# Side-chain swaps in a minibinder against prefoldin subunit alpha

A lysine on one of the target's helices met the starting binder in both of the ways a lysine can, pairing its charge with acidic side chains and lying against a nonpolar one. The target was prefoldin subunit alpha from Methanosarcinaceae, and the binder was a helical minibinder of 63 residues.

Target sequence: MADMNGQDPRVLANQHREFQKRAEMVQQQMSMVQISLEDCNRAINTIDELNTVSAGSEIMFPIGSGSFIYANISHTDKAVVDIGAGLTVERPLPEAKEILQRRREKLTTALDNMNNTLAQLSQQMQAIESFLAKLQQPQGNAGSQ

Starting binder sequence: STAIERSLRAQIAANKIKLAKLKIAHQQAKDDGSADDVVEVFKDLIDLTKQKIKNLKEQLAAQ

Predicted complex (target, then binder):
């Protein structure tokens, strides 16, 4: 929106509406990625906790709504992780953690890019809003700018 | 066992809903010309969710 002089206000209003739709879509996309990032962080934290637990130990497994059941963990030296392309594999904990850390990095990078896009859209919408607000001011106040 | 089966079915249903939303988001990102890493993340999340559903169905079948 660098050159708004001479633009039809209807064209600018339509552009603003389109930017707002895109911003809402990006926010929805960010929300989905944030949920996946939280899931990924919980998985990494769980793997870290397994290093302090012996096989056969009783744990409290969350079932939702702040509630738990007791279970015995059968393995504390390995985890089953998805590695992409529809493949799920069993890996030692350090390797499982590395896979999840790389996934976390990809999610974080995508969120950063989406944040930048949202900031750019917000700046573009604000520029249009400010320009249109000046056009709606009474022209009888020509000295007011 | 019946409680486990209900939990597995509920997880499958929730992940199917998540998969549908992710497929929409993936297509929207492609249509909007989003950065390659954004499009790739949604493709990755779709693949992960499909695999989770497959694993849950296998666990349910083993009950």
């Amino acid at each position: 929106m660098a050159d708004m002089n001479g633009q039809d206000p209807r064209v600018l209003a339509n552009q603003h509406r389109e930017f707002q739709k895109r911003a809402e879509m990006v926010q929805q996309q960010m929300s989905m990625v944030q949920i996946s990032l939280e899931d990924c962080n919980r998985a990494i934290n769980t793997i870290d906790e397994l290093n302090t637990v012996s096989a056969g130990s009783e744990i409290m497994f969350p079932i939702g709504s702040g509630s738990f059941i007791y279970a015995n963990i059968s393995h504390t030296d390995k985890a089953v992780v998805d590695i992409g392309a529809g493949l799920t594999v069993e890996r030692p904990l350090p390797e499982a953690k590395e896979i999840l850390q790389r996934r976390r990095e990809k999610l974080t990078t995508a969120l950063d890019n989406m944040n930048n896009t949202l900031a750019q859209l917000s700046q573009q919408m604000q520029a249009i809003e400010s320009f249109l607000a000046k056009l709606q001011q009474p022209q009888g106040n020509a000295g007011s700018q | 066992s019946t409680a486990i089966e209900r939990s597995l079915r509920a997880q499958i249903a929730a992940n199917k809903i998540k998969l549908a939303k992710l497929k929409i988001a993936h297509q929207q990102a492609k249509d909007d010309g989003s950065a390659d890493d954004v499009v790739e993340v949604f493709k990755d999340l779709i693949d992960l969710t499909k695999q989770k559903i497959k694993n849950l169905k296998e666990q349910l079948a083993a009950q």

That lysine, target Lys106, formed salt bridges with Glu40 and Asp44 on the binder's second helix. This helix supplied most of the interface, while the first reached target Arg22 and Met25. Nothing was measured in a laboratory: every structure and every outcome came from computational prediction. Each trial made one swap in the template, meaning the best design up to that point, and a swap was carried forward only if it improved on that design.

1. With D47P, the binder's predicted hold on the target loosened. Binder Asp47, in the second helix, had only grazed target Ala85, and proline did little more at Ala85 and Gly86. Elsewhere, binder Asp32 and Asp44 lost their salt bridges to target Arg22 and Lys106, and binder Gln51 left Gly86. Proline lacks the backbone NH that a helix uses for hydrogen bonding, so it probably distorted the helix.

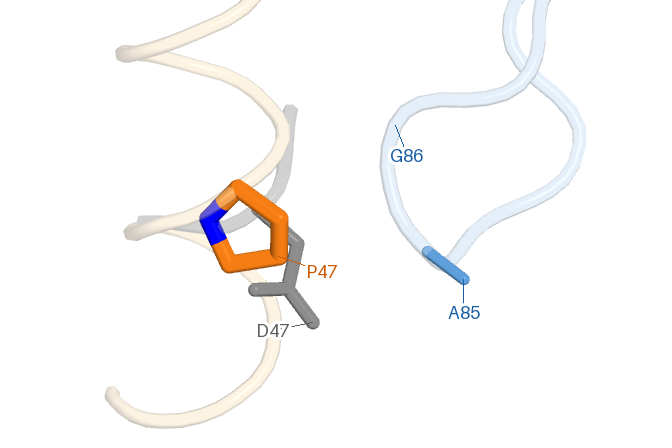
D47P beside target Ala85 and Gly86, with the old side chain in gray, the new one in orange and target residues in blue. Dashes in these pictures mark polar contacts in a single prediction; a bond that most other predictions lack is treated as absent in the text.

2. Engineered into the template, the F42R swap greatly loosened computed binding. Binder Phe42, in the second helix, had rested against target Gln29, Val33 and Met114. With arginine there, the binder could not be placed reliably on the target. A charged group was probably a poor substitute for an aromatic ring on this largely nonpolar patch.

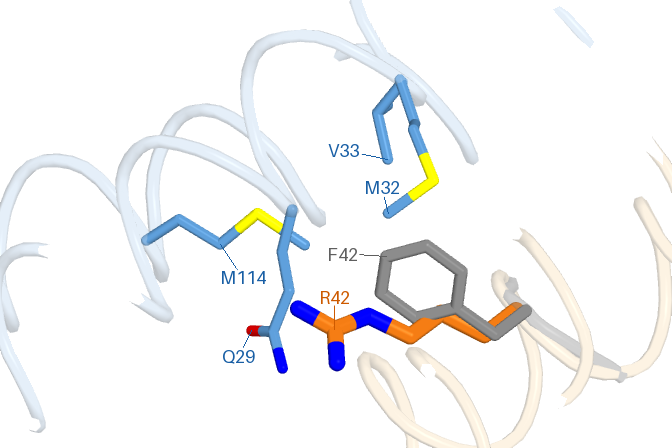
F42R laid onto the template's pose, with target Gln29, Met32, Val33 and Met114.

3. L48N, compared with the template, was predicted to reduce affinity. Binder Leu48, farther along the second helix, had lain against target Asp82 and Arg103, whereas asparagine only brushed these residues and Gly84. Although its partners were charged, leucine probably used the carbon portions of their side chains, which a smaller, polar amide covered poorly.

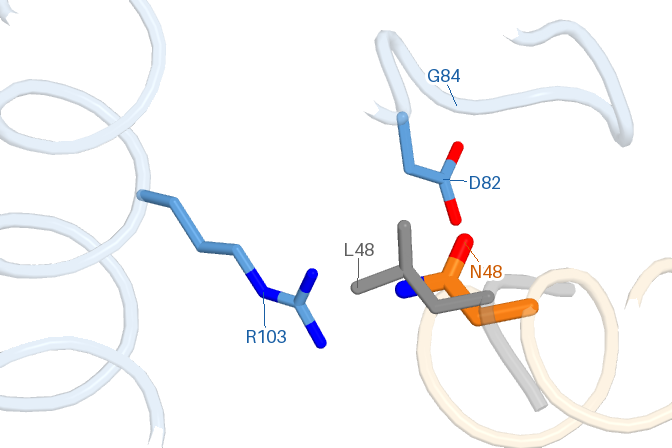
L48N with target Asp82, Gly84 and Arg103.

4. When V41E was modeled, the complex was strongly destabilized. Binder Val41, in the second helix, had nestled among target Val33, Lys106, Leu107 and Ala110, and the glutamate variant gave no trustworthy bound arrangement. The likely cause was the cost of stripping water from a carboxylate in nonpolar surroundings, even with a lysine nearby.

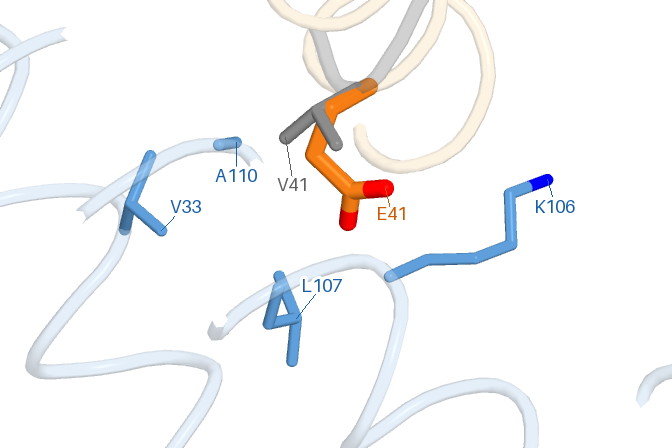
V41E among target Val33, Lys106, Leu107 and Ala110.

5. The sequence containing F42L was predicted to bind far more loosely. Leucine merely skimmed target Gln29 and Val33 and no longer reached Met114, while binder Val41 came away from target Leu107. New contacts, from binder Lys21 and Leu22 to target Met32 and from binder Leu45 to target Val33, did not compensate. Position 42 seemed to need the ring's reach and shape as well as its nonpolar character.

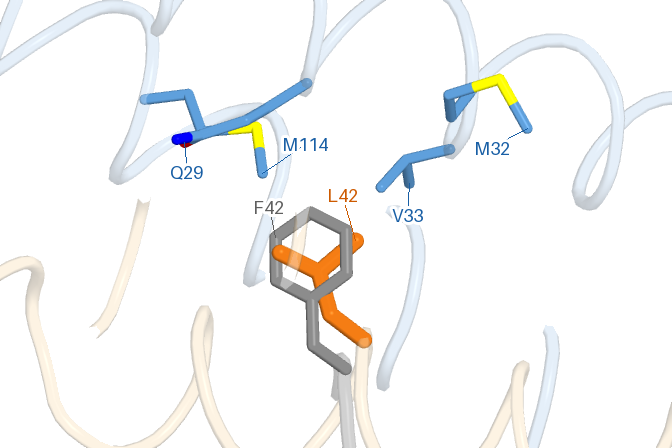
F42L with target Gln29, Met32, Val33 and Met114.

6. With A29Q, the modeled hold on the target weakened. Binder Ala29, in the first helix, had sat just within reach of target Gln29, and the new glutamine formed a hydrogen bond to that residue. The contacts did not explain the decline, although a hydrogen bond often adds little when both partners must give up bonds to water.

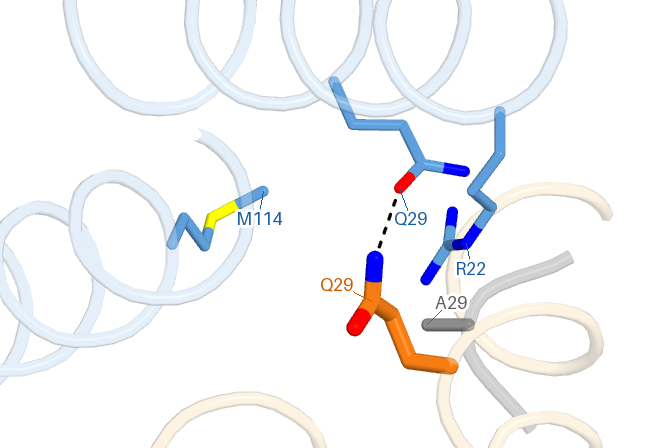
The binder's A29Q swap near target Arg22, Gln29 and Met114.

7. Built into the template, V41S loosened predicted binding. Where valine had fitted closely, serine made only glancing contact with target Lys106, Leu107 and Ala110, and none with Val33. Taken with the glutamate result, this suggested that the position needed nonpolar bulk, and that a small polar group cost less there than a charged one.

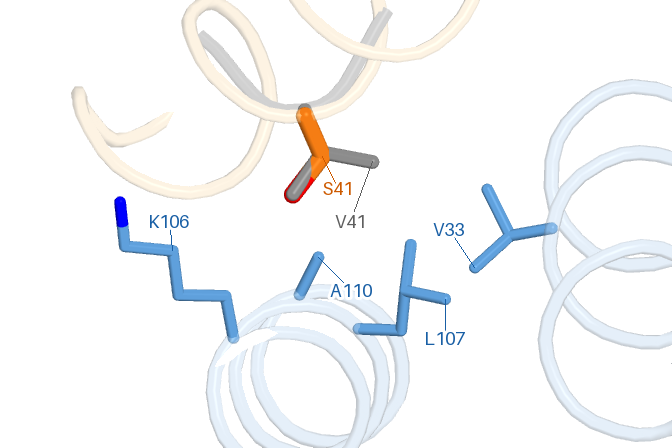
V41S among target Val33, Lys106, Leu107 and Ala110.

8. Relative to the template, A25I was expected to lower affinity. Binder Ala25, in the first helix, had lightly touched target Gln29 and Met32. Isoleucine pressed against Gln29, and binder Leu22 gained contact with target Met32. However, binder Val41 parted from target Val33 and Leu107, and binder Asp32 lost its salt bridge to target Arg22. The branched side chain may have shifted the binder on the site.

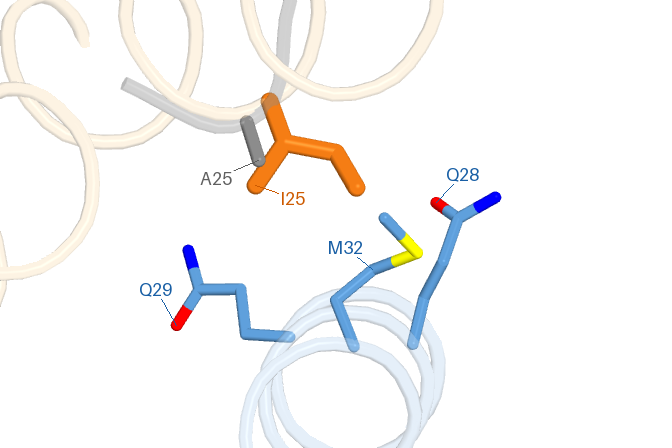
A25I with target Gln28, Gln29 and Met32.

9. When A25G was modeled, the complex was destabilized. Glycine, like alanine, stayed at the fringe of target Gln29 and Met32, and binder Leu22 again settled against Met32, so the contacts offered no clear cause. Glycine's flexibility may have weakened the first helix. Alanine had thus outranked both a larger and a smaller residue.

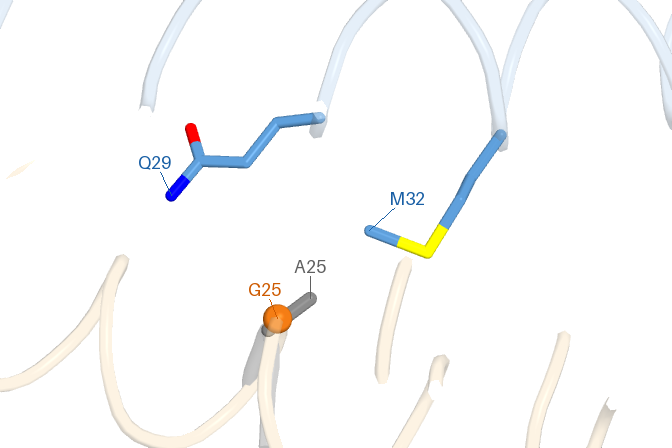
A25G beside target Gln29 and Met32.

10. The sequence containing L48A bound more loosely in the prediction. Alanine scarcely reached target Asp82 and lost leucine's contact with Arg103. Nearby, binder Asp44 lost its salt bridge to target Lys106, and binder Leu45 left target Ser36. Leucine's bulk therefore appeared to help seat this whole stretch of the second helix.

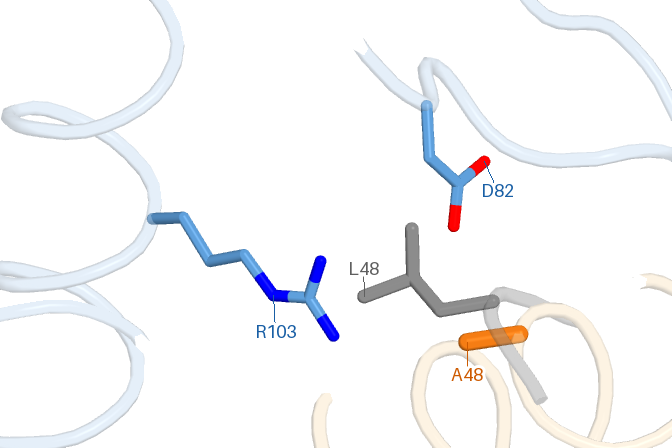
L48A with target Asp82 and Arg103.

11. With D37Y, the computed hold on the target slackened. Binder Asp37, early in the second helix, had leaned on target Thr109 and hydrogen-bonded to Asn113. Tyrosine instead bonded to the backbone of Lys106 and lay across Lys106, Thr109 and Ala110. Meanwhile binder Val38 lost target Ala110, and binder Val41 lost target Val33 and Leu107. The large ring apparently made its contacts at the valines' expense.

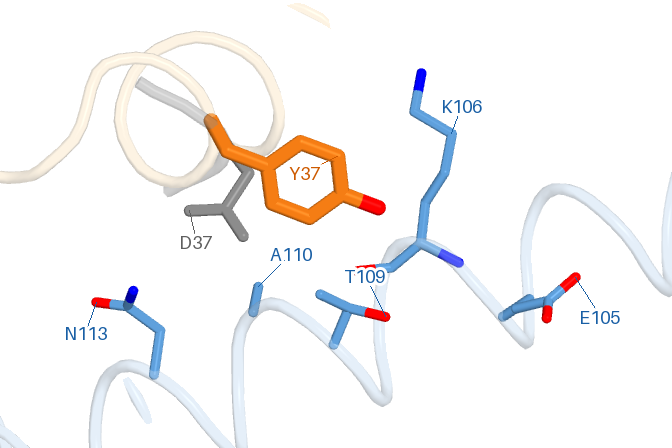
D37Y with target Glu105, Lys106, Thr109, Ala110 and Asn113.

12. Engineered into the template, L48K weakened predicted binding. Lysine kept leucine's contact with target Asp82 and added a salt bridge to it, but also brought a positive charge close to target Arg103. Binder Leu45 lost its contact with target Ser36. Repulsion may have offset the new ion pair, a conflict that uncharged leucine avoided.

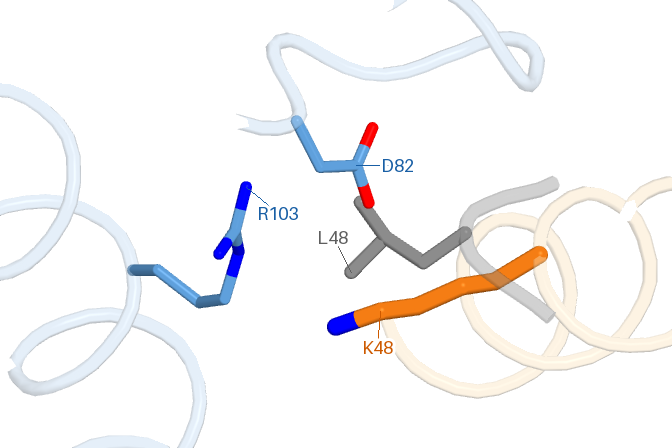
L48K with target Asp82 and Arg103.

13. D37S, compared with the template, was predicted to enhance affinity. Serine retained aspartate's hydrogen bond to target Asn113 while giving up the packing against Thr109. No added contact accounted for the gain, but a small neutral group may have made the same bond with less cost in shedding water, and without tyrosine's crowding. The D37S variant became the template.

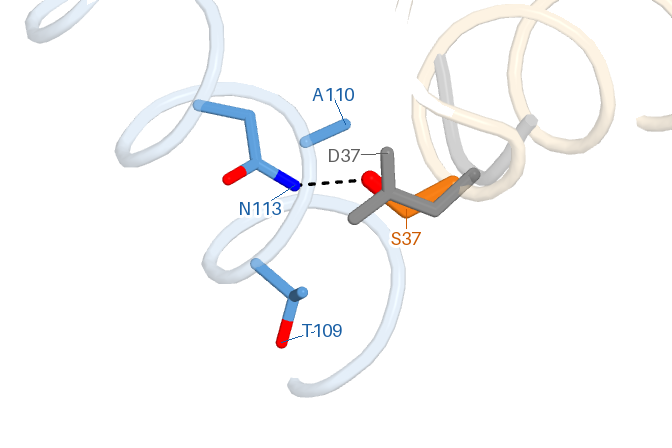
D37S beside target Thr109, Ala110 and Asn113.

14. When F42L was modeled in the template carrying Ser37, the complex was destabilized. Leucine rested on target Gln29 but lacked the ring's packing against Val33 and Met114. Binder Leu22 and Leu45 again picked up target Met32 and Val33, respectively. The penalty was milder than in trial 5, yet phenylalanine was preferred in both backgrounds and was retained.

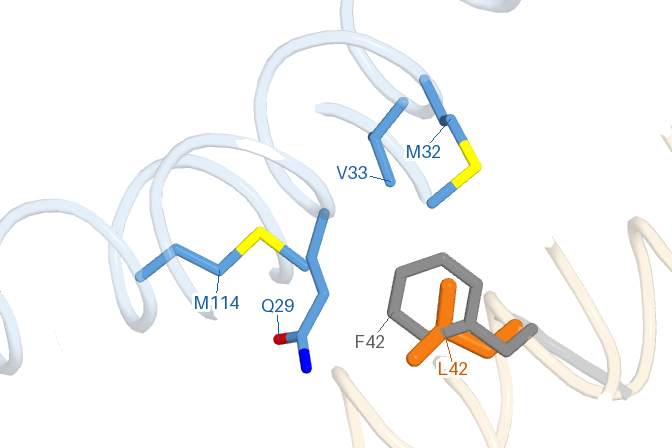
F42L in the Ser37 template, with target Gln29, Met32, Val33 and Met114.

15. The sequence containing V38W was computed to bind more loosely. Binder Val38, in the second helix, had fitted against target Ala110 and Met114. Tryptophan spread over Val26, Asn113, Met114 and Thr117 and hydrogen-bonded to Gln29, but it gave up Ala110, and the binder's loop residue Ala35 lost contact with target Asn113. The indole may have been too bulky to let this end of the helix sit close.

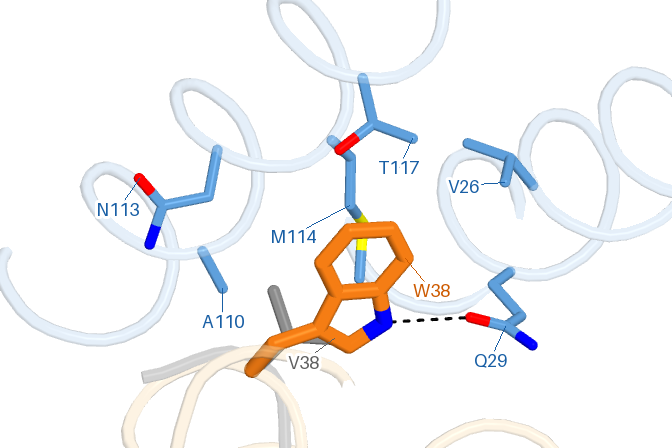
V38W with target Val26, Gln29, Ala110, Asn113, Met114 and Thr117.

16. With D32M, the predicted hold on the target tightened. Binder Asp32, in the first helix, had formed a salt bridge with target Arg22 in the starting design, but in the current template it only grazed Arg22 and Met25. Methionine lay against both, probably because its longer, flexible side chain could reach their nonpolar portions. The swap joined D37S in the template.

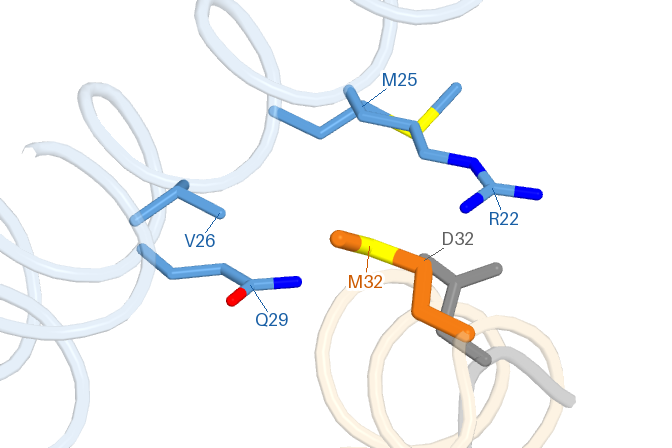
The binder's D32M swap with target Arg22, Met25, Val26 and Gln29.

17. Introduced into the template, F42S sharply loosened predicted binding. Binder Phe42 had been covering target Gln29, Met32, Val33 and Met114, and with serine no dependable model of the complex emerged. A small hydroxyl side chain presumably left that patch uncovered. As with arginine and leucine, the result pointed to a need for a large nonpolar surface.

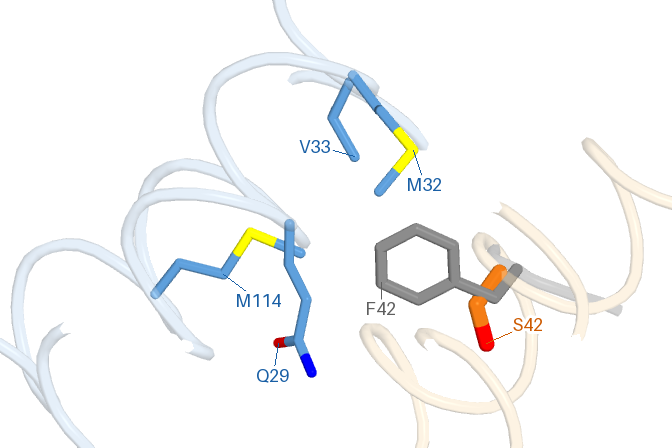
F42S with target Gln29, Met32, Val33 and Met114.

18. Set against the template, Q51N was predicted to raise affinity. Binder Gln51, in the second helix, had rested on target Asp82 and Gly86 and hydrogen-bonded to Thr88. Asparagine kept the Gly86 contact and bonded to both Asp82 and Thr88, while binder Lys54 gained a hydrogen bond to the Gly86 backbone. Shortening the side chain by one methylene probably aligned the amide better with the target's strands. The swap was kept.

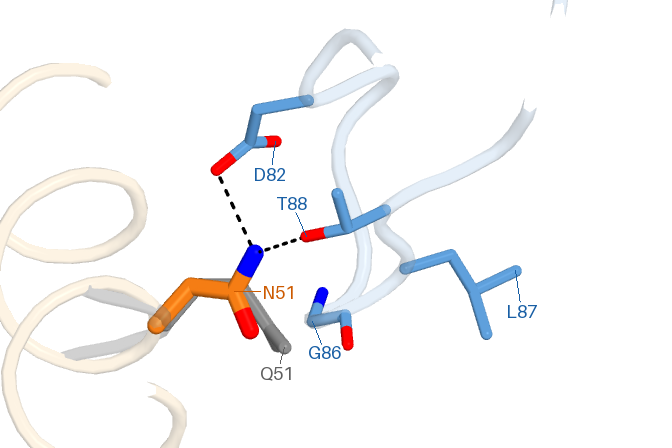
Q51N with target Asp82, Gly86, Leu87 and Thr88.

The best design overall carried D32M, D37S and Q51N. It ranked far above the starting binder, and its interface was predicted with confidence.

Final binder sequence: STAIERSLRAQIAANKIKLAKLKIAHQQAKDMGSADSVVEVFKDLIDLTKNKIKNLKEQLAAQ

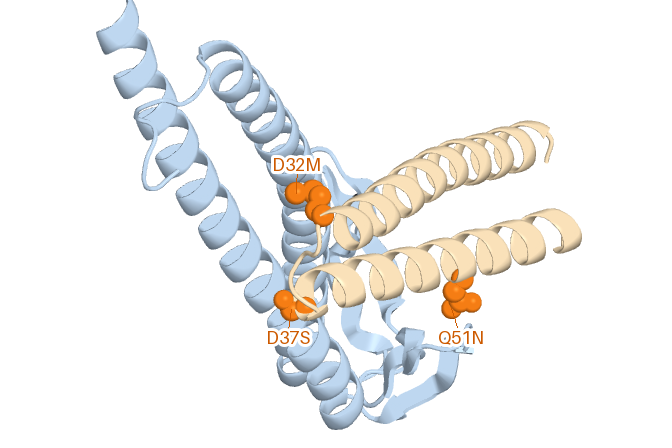
The final complex, with the target in pale blue, the binder in pale orange and the side chains changed by D32M, D37S and Q51N as orange spheres.

The predictions favored a closely fitted nonpolar core on the binder's second helix. Position 42 called for an aromatic ring against target Gln29, Met32, Val33 and Met114, and position 41 for a compact nonpolar side chain among target Val33, Lys106, Leu107 and Ala110. The largest predicted losses came at these positions. Valine was preferred to tryptophan at 38, and leucine was the best residue tried at 48, against the opposite charges of target Asp82 and Arg103. Binder Glu40 and Asp44 remained paired with target Lys106, although neither was varied.

Around that core, the predictions favored methionine at binder position 32 against target Arg22, a small neutral hydrogen-bonding group at 37 for target Asn113, and a short amide at 51 for target Asp82 and Thr88. Alanine was preferred at 25 and 29. They disfavored charged, polar or smaller residues at 41, 42 and 48, proline or glycine at the helical positions where they were tried, and bulky side chains at 25, 37 and 38, whose new contacts came with losses for other binder residues.